# Mutating a helical minibinder against a molybdopterin synthase subunit

The target, the molybdopterin synthase catalytic subunit from Opitutae: MFLLTEQPIQPPLLKQSLLHHDCGGFASFEGWVRDWNEGRRVQSLLYESFEELALKEGEKVIEEARKRFPIRDVKAVHRTGHLELGEITIWIGVASRHREEAFMACRYAIDAIKARLPIWKKEFYLNGETAWVGCSHCSKLKQKNEATCTQ

The starting design, an 80-residue minibinder: MLEEFEEEVDANPGDEDALLEAARELVQELQEAREELADNEEEFDKLFKKFRKLMKRINKLVRKLDKKKEEKEEEKEDEQ

Predicted starting complex, target first:
Amino acid sequence: MFLLTEQPIQPPLLKQSLLHHDCGGFASFEGWVRDWNEGRRVQSLLYESFEELALKEGEKVIEEARKRFPIRDVKAVHRTGHLELGEITIWIGVASRHREEAFMACRYAIDAIKARLPIWKKEFYLNGETAWVGCSHCSKLKQKNEATCTQ
Amino acid sequence: MLEEFEEEVDANPGDEDALLEAARELVQELQEAREELADNEEEFDKLFKKFRKLMKRINKLVRKLDKKKEEKEEEKEDEQ
């Protein structure tokens, strides 16, 4: 399951929904709004997306994770709209019988979402300036065919 | 360039695959524009707003088409 939400992400509820008594492994990732990025002081963020395309591409990533790794369940939620410092931008959780596949699927999912989903980030700086931020590490390949590179 | 995408959307309001492909091309064009306008945030912001409007139109059409598919699948299940 991949979802977009304008509401604050609530990890305890998401984690509880992934509890399976045949699973001894759980791994998760949380992205946070930081107050510093590439030499500038960040005050807040805005996330924009093409929702229908993002939902379809996100579900493909989830299905790929389920096919590639022997996991029991996986959920990912990306926040959209305006976020303050320390708020969760994305949450991913994976439940599996053993820890190794949970880590592998969680890593796969976050990397694929950041590489493929059409989600853009606008940073708001303390000096009143703003910027739409691209991923400096992945700008050259991922811009040709699929998704924006987002943080 | 946006005019070409607007024409594509207007010509294919019932073709979900064409609408999603147009959306993918818009995403790629916006990403290229980010690089071309790396030092001109005001100009990129104006462009983003224009792309956002077109993307919202595509969202509405795709949601409508997906809802029709869901209703048709429910009808087939009820007949079995």

The binder lays its second and third helices across the target's Phe50, Leu53, Pro118, Trp120 and Trp132. Around this hydrophobic surface lie the target's acidic Glu48, Glu51, Glu52 and Glu57 and its basic Lys56, Lys60 and Lys122. Every structure and outcome here comes from computation, and no affinity has been measured. Each step mutates the running best, which begins as the starting design.

Step 1. The interaction made by the L30M, E41A, F48L, D66K variant is predicted to lose much of its strength against the running best. The binder's Met30 only grazes target Trp120, where leucine packed, and its Leu48 keeps Trp120 but misses target Glu48 and Trp132. Alanine at 41 cannot hydrogen-bond to the Trp132 backbone as glutamate did. Binder Lys66 pairs with target Glu52, but the pose shifts, and thinner packing on the tryptophans probably outweighs that gain.

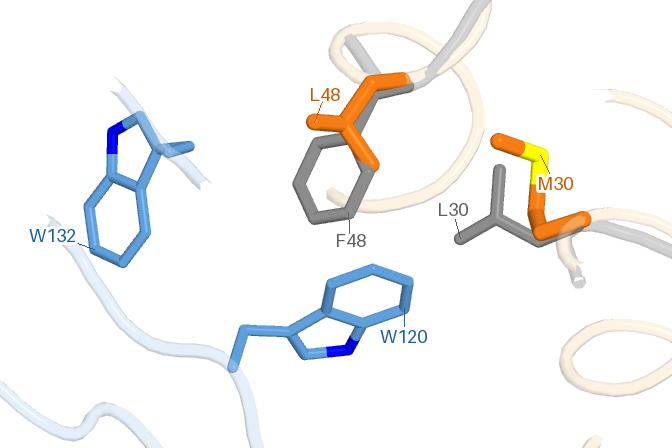
F48L and L30M beside target Trp120 and Trp132, with the old binder laid onto the new pose; old side chains are gray, new ones orange and target residues blue. Each close-up shows one of several predicted models, with close polar atoms joined by dashes; the text goes by what most predictions agree on, which may be fewer bonds.

Step 2. The binder with F44L and D45Q is predicted to underperform the running best. On the third helix, its Phe44 packed against target Trp132, which the smaller leucine no longer does. Its Asp45 formed a salt bridge with target Lys122, whereas neutral glutamine offers only a hydrogen bond to the Trp132 backbone. The pose moves, and either loss could be responsible.

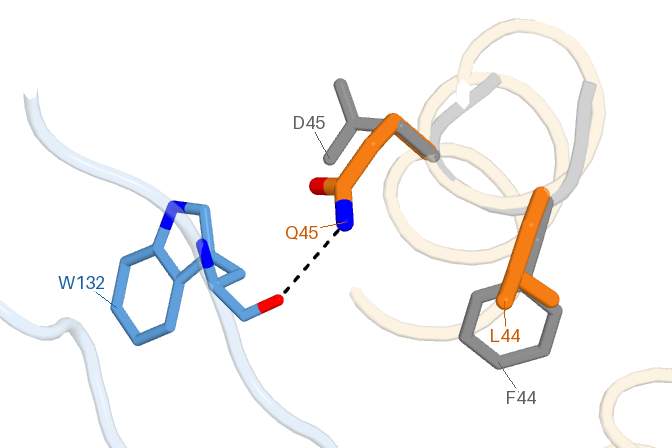
D45Q and F44L near target Trp132, with the old binder laid onto the new pose.

Step 3. Set against the running best, L20F and A23G come out ahead in the prediction, and both are carried forward. On the binder's second helix, Phe20 keeps leucine's packing on target Leu53 and Lys56 and extends it to Glu52. Gly23 only brushes target Phe50 and Leu53, where alanine packed on Leu53. The broader ring may compensate for that and for the salt bridges that binder Glu16 and Asp66 lose with target Lys56.

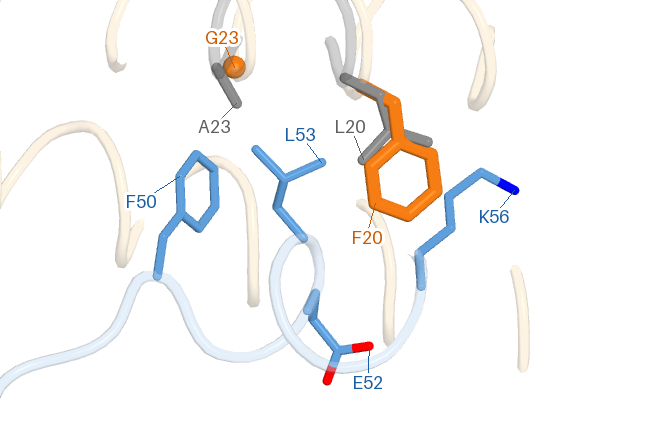
L20F and A23G with target Phe50, Glu52, Leu53 and Lys56.

Step 4. The modelled interaction of the R34E, E41L variant is far weaker than that of the running best. Binder residues 34 and 41 both leave the backbone of target Trp132. Glutamate at 34 bonds instead to the target backbone from Gly134 to Ser136, while leucine at 41, with no polar tip, finds no lasting partner. The binder shifts and its Asp45 loses target Lys122, so the new hydrogen bonds seem a poor trade.

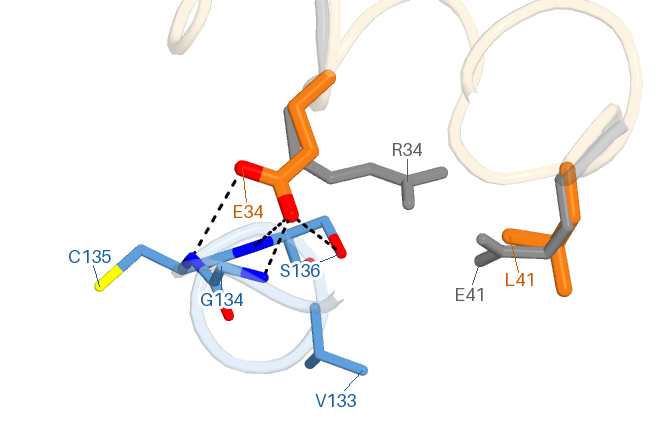
R34E and E41L near target Val133, Gly134, Cys135 and Ser136, with the old binder laid onto the new pose.

Step 5. The binder with E41R, F48W, I58M and D66E is expected to fall far short of the running best. Its Arg41 trades the target's Trp132 backbone for that of Thr130 and sits near target Arg40, a like charge. Its Trp48 still meets both tryptophans but loses target Glu48, and nearby Asp45 lets go of target Lys122 and Trp132. Binder Met58 packs on target Phe50 as before and Glu66 makes no steady contact, so suspicion falls mainly on 41 and 48.

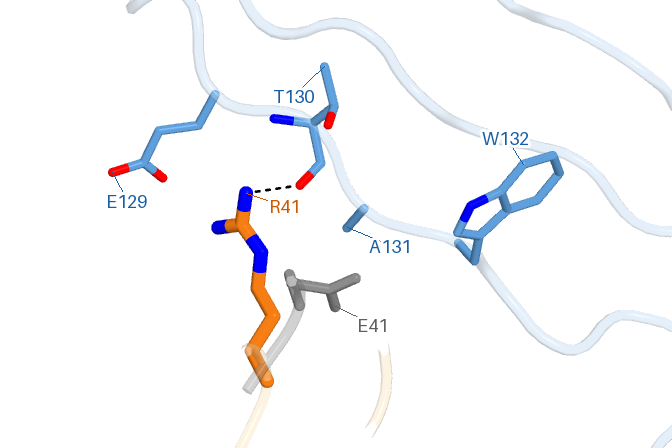
E41R with target Glu129, Thr130, Ala131 and Trp132.

Step 6. Together, L30E, F48W, R52L and I58K rank far below the running best in predicted binding. The variant cannot be placed reliably, so only the old contacts offer clues. Binder Leu30 and Ile58 lay on target Trp120 and Phe50, and charges are costly to bury against such rings. Leucine at 52 also cannot replace arginine's salt bridge with target Glu48, and tryptophan adds bulk at 48.

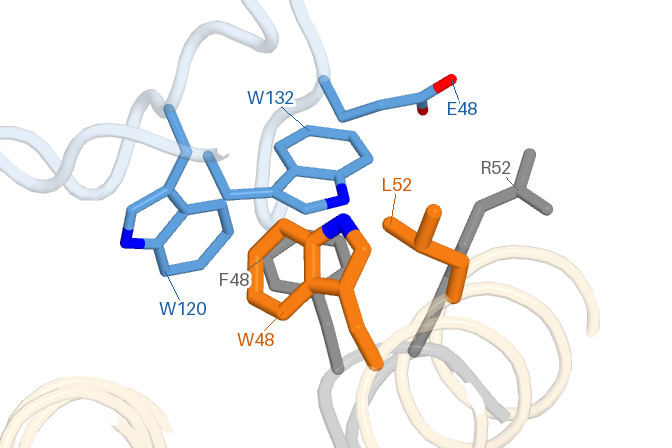
F48W and R52L with target Glu48, Trp120 and Trp132.

Step 7. The interaction made by the Q31N, M55F variant gains predicted strength, making it the running best. Binder Gln31 rested on target Cys135 and Cys138, whereas the shorter asparagine hydrogen-bonds to target Trp120. Binder Phe55 packs on target Phe50 and Trp120 just as methionine did, though a rigid ring may fit these aromatic partners better. The pair arrives together, so the credit cannot be divided.

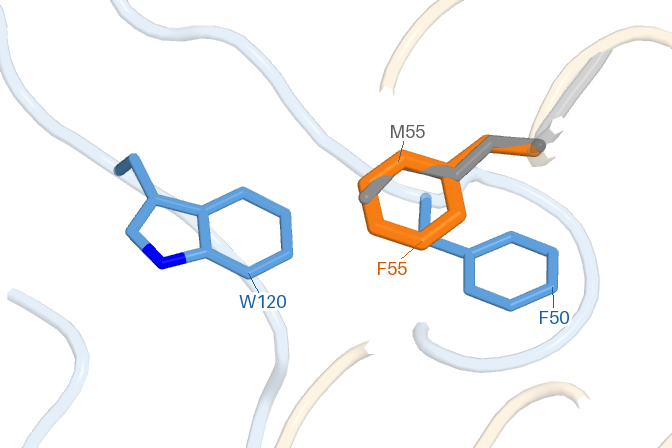
M55F with target Phe50 and Trp120.

Step 8. The binder with E41Q and N59D is predicted to underperform the running best by a wide margin. Its Gln41 keeps the hydrogen bond to the target's Trp132 backbone, though not the packing on Ala131. Its Asn59 bonded to the backbone of target Glu52, but aspartate has no side-chain hydrogen to donate and brings negative charge to an acidic patch. That plausibly drives the shift in pose, which also breaks binder Asp45's salt bridge with target Lys122.

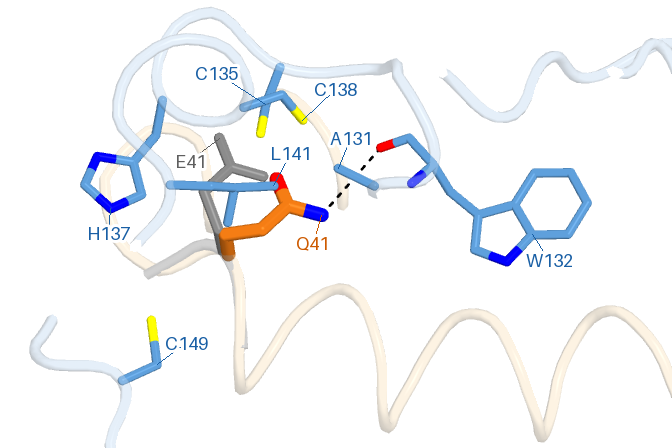
E41Q with target Ala131, Trp132 and nearby residues including Cys135 and Cys138, the old binder laid onto the new pose.

Step 9. Compared with the running best, F20I and R34F lower the predicted binding. Binder Ile20 retains only target Lys56, giving up the ring's hold on Glu52 and Leu53. Binder Phe34 packs on target Trp132, Val133 and Cys138, where arginine hardly reached Trp132, and Glu16 regains its salt bridge with target Lys56. The loss at 20 appears to outweigh these additions.

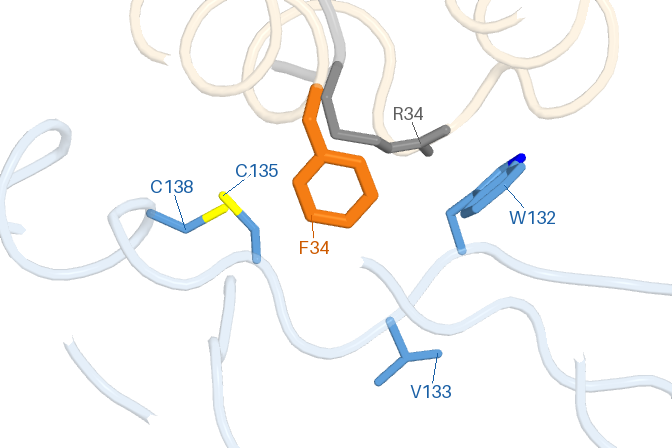
R34F with target Trp132, Val133, Cys135 and Cys138.

Step 10. The L30M, F48M variant's computed interaction loses strength against the running best. The contacts change little: binder Met30 still lies on target Trp120, and Met48 keeps Trp120 and Trp132, dropping only target Glu48. Methionine is hydrophobic but flexible, so it may fill this space less snugly than leucine or a flat phenyl ring.

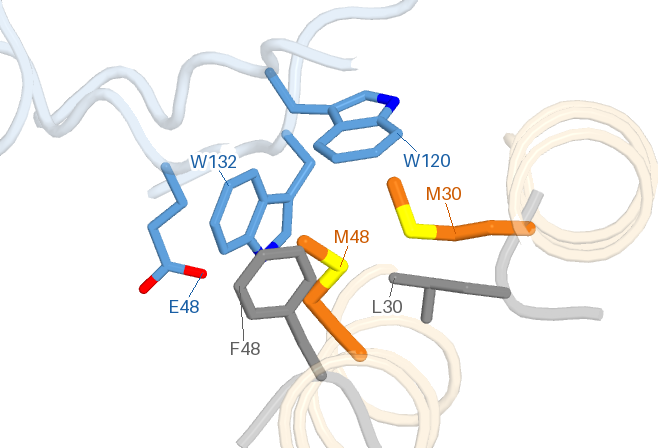
F48M and L30M with target Glu48, Trp120 and Trp132.

Step 11. The binder with R34K, E41D, F48Y and R63L trails the running best in the prediction. Its Tyr48 keeps its packing and adds a hydrogen bond to target Glu48, while its Lys34 bonds to the target's Trp132 backbone. However, the shorter Asp41 leaves that backbone and pairs with target Arg40, and binder Leu63 forfeits arginine's salt bridges with target Glu51 and Glu52. Those losses are the likelier causes.

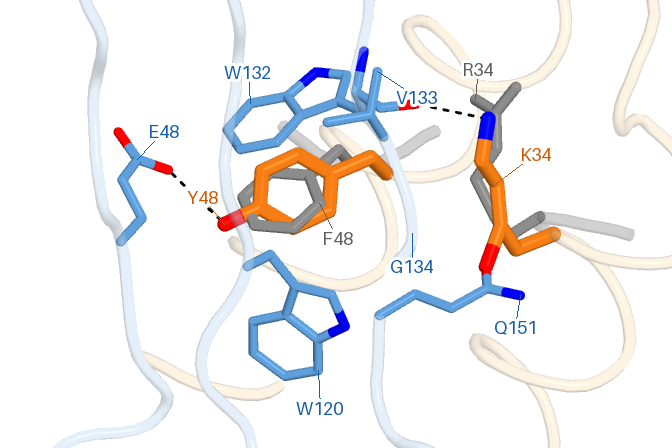
F48Y and R34K with target Glu48, Trp120, Trp132, Val133, Gly134 and Gln151.

Step 12. The mutations E35K, F44L, F55L and R63V stand far below the running best in modelled binding. No trustworthy pose emerges. Binder Glu35 had no steady partner, but Phe44 covered target Trp132, Phe55 covered target Phe50 and Trp120, and Arg63 paired with target Glu51 and Glu52. Shrinking all of these probably removes support along much of the third helix.

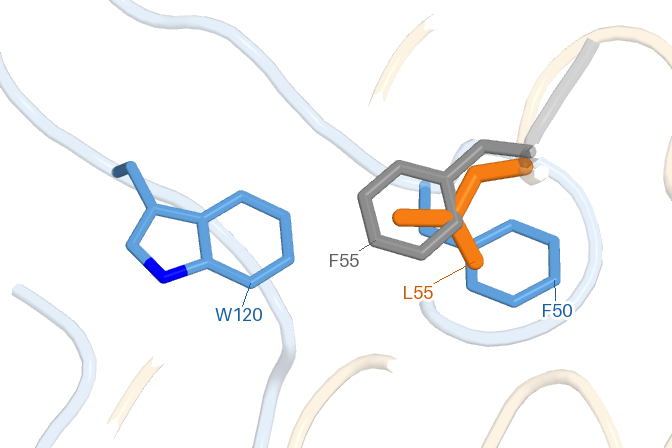
F55L with target Phe50 and Trp120, the variant laid onto the earlier design's pose.

Step 13. The interaction made by the R34K, E35Q, F55V, N59Y variant is predicted to be much weaker than the running best's. Again the pose is uncertain. Binder residues 34 and 35 made little contact, which points toward the other mutations. Valine at 55 is probably too short to span target Phe50 and Trp120, and bulky tyrosine at 59 is unlikely to reproduce asparagine's bond to the target's Glu52 backbone.

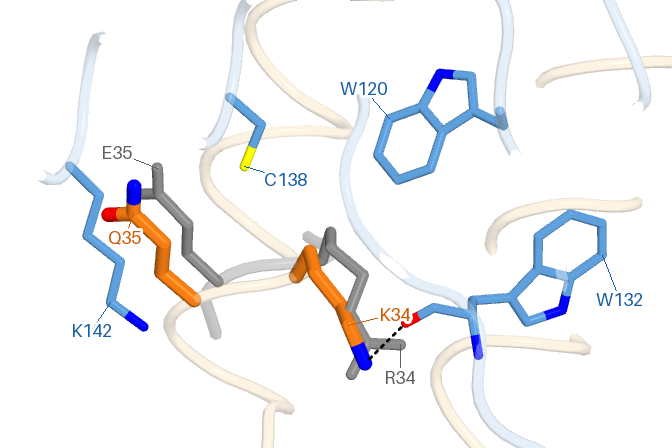
R34K and E35Q with target Trp120, Trp132, Cys138 and Lys142.

Step 14. The binder with F20W and V27L is expected to underperform the running best badly. Both larger side chains keep their partners: target Glu52, Leu53 and Lys56 for position 20, and target Phe50, Pro118 and Trp120 for position 27. Yet the pose shifts, costing binder Asn31 its hydrogen bond and Phe55 its packing with target Trp120. The extra bulk may wedge the binder out of its seat.

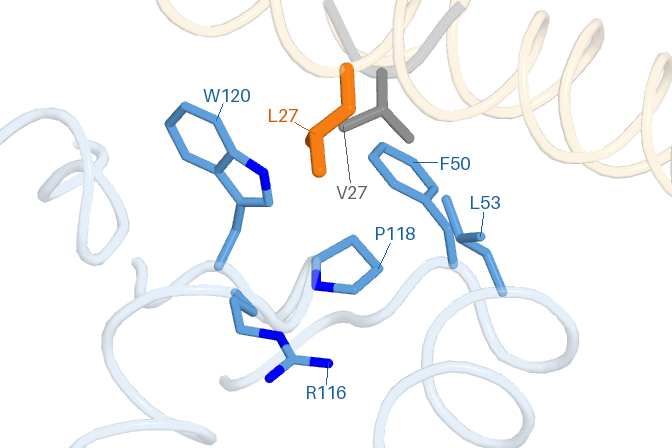
V27L with target Phe50, Leu53, Arg116, Pro118 and Trp120.

Step 15. Against the running best, L30E and R63T bring a large predicted drop. Binder Glu30 abandons target Trp120, as one would expect of a charge facing a hydrophobic ring. Short, neutral Thr63 loses the binder's salt bridges with target Glu51 and Glu52. In the shifted pose, binder Val27 and Asn31 also lose their hold on target Trp120.

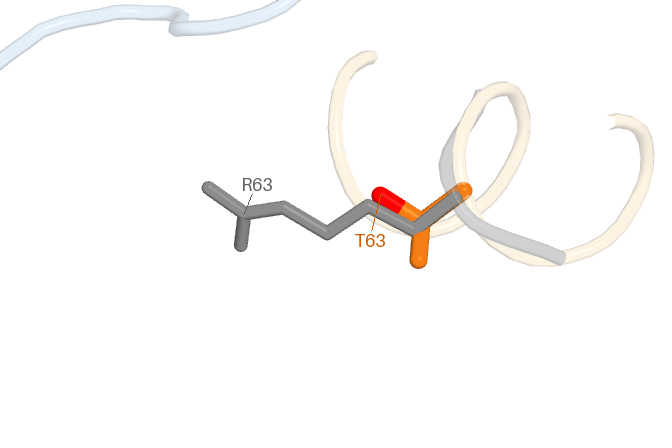
R63T, with the old binder laid onto the new pose and no target residue near enough to be drawn.

Step 16. The R24E, R34L, R52S, F55M variant roughly keeps the predicted strength of the running best, which stays in place. Binder Glu24 now faces target Glu57 as a like charge, and Ser52 loses arginine's salt bridge with target Glu48. Binder Leu34 adds packing on target Trp132 and Gly134, while Met55 keeps target Phe50 and Trp120. Either these salt bridges matter little or the new packing offsets their loss.

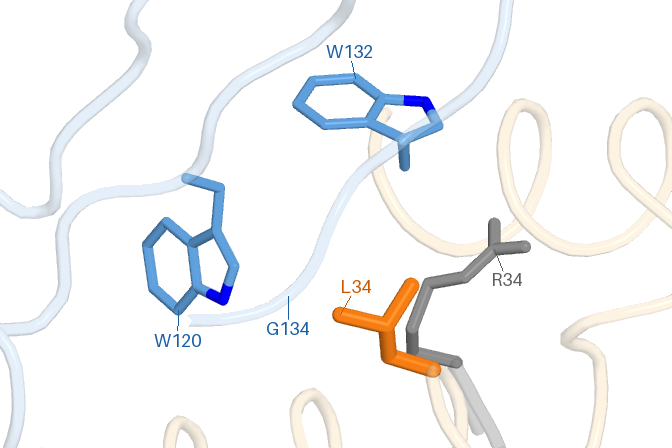
R34L with target Trp120, Trp132 and Gly134.

Step 17. The binder with F48H and I58F is predicted to bind less well than the running best. Its His48 hydrogen-bonds to target Glu48 and still meets both tryptophans, but with a smaller, more polar ring. Its Phe58 reaches beyond target Phe50 to Glu52 and may crowd its neighbors, since binder Phe20 and Arg63 stop packing on that glutamate and Asn59 leaves target Phe50.

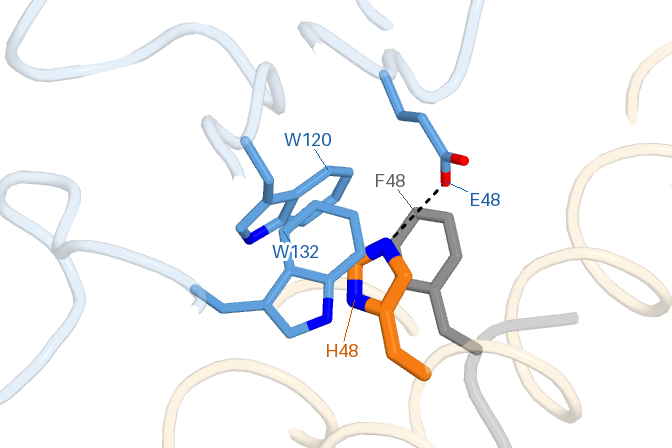
F48H with target Glu48, Trp120 and Trp132.

Step 18. Taken together, A22I, R34Q, E41Q and E79N outperform the running best in the prediction, and all are carried forward. Binder residues 22 and 79 have no steady target contact before or after, and Gln34 only skims target Trp120 and the Trp132 to Gly134 stretch. Binder Gln41 preserves glutamate's packing on target Ala131 and its bond to the Trp132 backbone. The contacts do not explain the gain, but they strengthen the case against N59D in step 8.

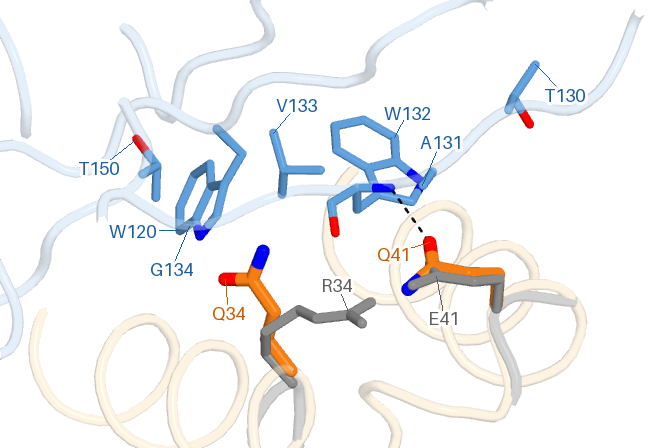
E41Q and R34Q with target Trp120, Thr130 through Gly134, and Thr150.

Step 19. The interaction made by the N31V, E35Y variant loses a great deal of predicted strength against the running best. Binder Val31 cannot hydrogen-bond to target Trp120 and settles on Cys138. Binder Tyr35 exchanges a salt bridge with target Lys142 for packing on Leu141 and Lys144. These contacts may draw the binder off its site, as the pose shifts and its Asp45 loses target Lys122 and Trp132.

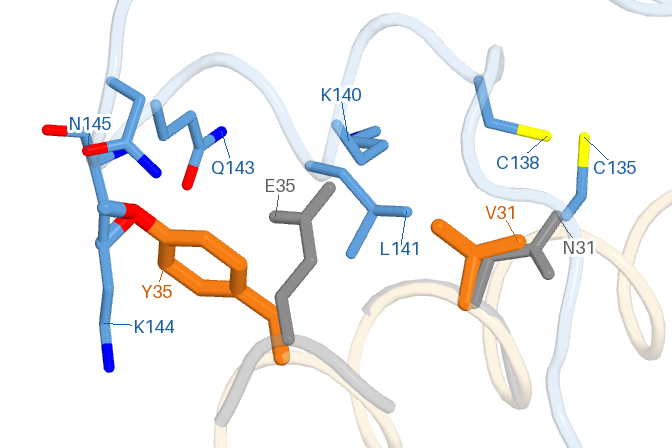
E35Y and N31V near target residues including Cys138, Leu141 and Lys144, with the old binder laid onto the new pose.

The best design overall comes from step 18 and carries L20F, A22I, A23G, Q31N, R34Q, E41Q, M55F and E79N. Its interface is modelled with confidence, and it is predicted to bind far better than the start.

The final sequence: MLEEFEEEVDANPGDEDALFEIGRELVQELNEAQEELADNQEEFDKLFKKFRKLFKRINKLVRKLDKKKEEKEEEKEDNQ

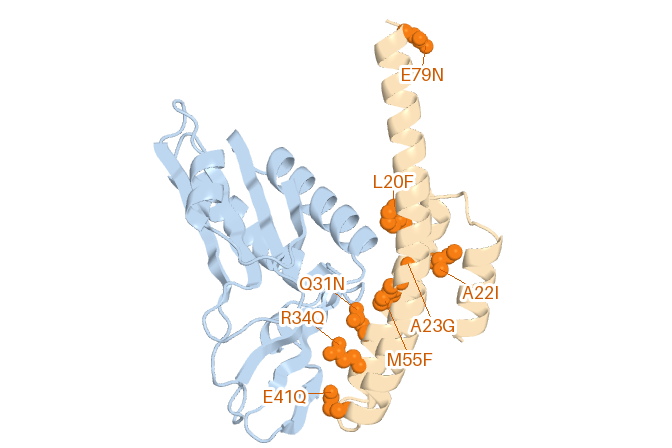
The final complex, with the target pale blue, the binder pale orange and side chains that differ from the start as orange spheres.

So what does this target want? Mutations always came in groups, so each preference is an inference. The predictions favor closely fitted hydrophobic cover over the target's Phe50, Trp120 and Trp132, supplied by binder Val27, Leu30, Phe44, Phe48, Ile58 and phenylalanine or perhaps methionine at 55. Every variant that replaces Phe48 scores worse. At binder position 20, phenylalanine beside Gly23 is favored for covering target Glu52, Leu53 and Lys56.

Around that core, the predictions favor specific polar partners on the binder: Asn31 for target Trp120, glutamine or glutamate at 41 for the Trp132 backbone, Asp45 for Lys122, Asn59 for the Glu52 backbone, and Arg63 for Glu51 and Glu52. Binder positions 24, 34 and 52 look more forgiving. The predictions disfavor charges against the aromatic rings, an acid at 59, smaller side chains at 44 and 55, extra bulk at 27, and new peripheral contacts that come at the cost of the central ones.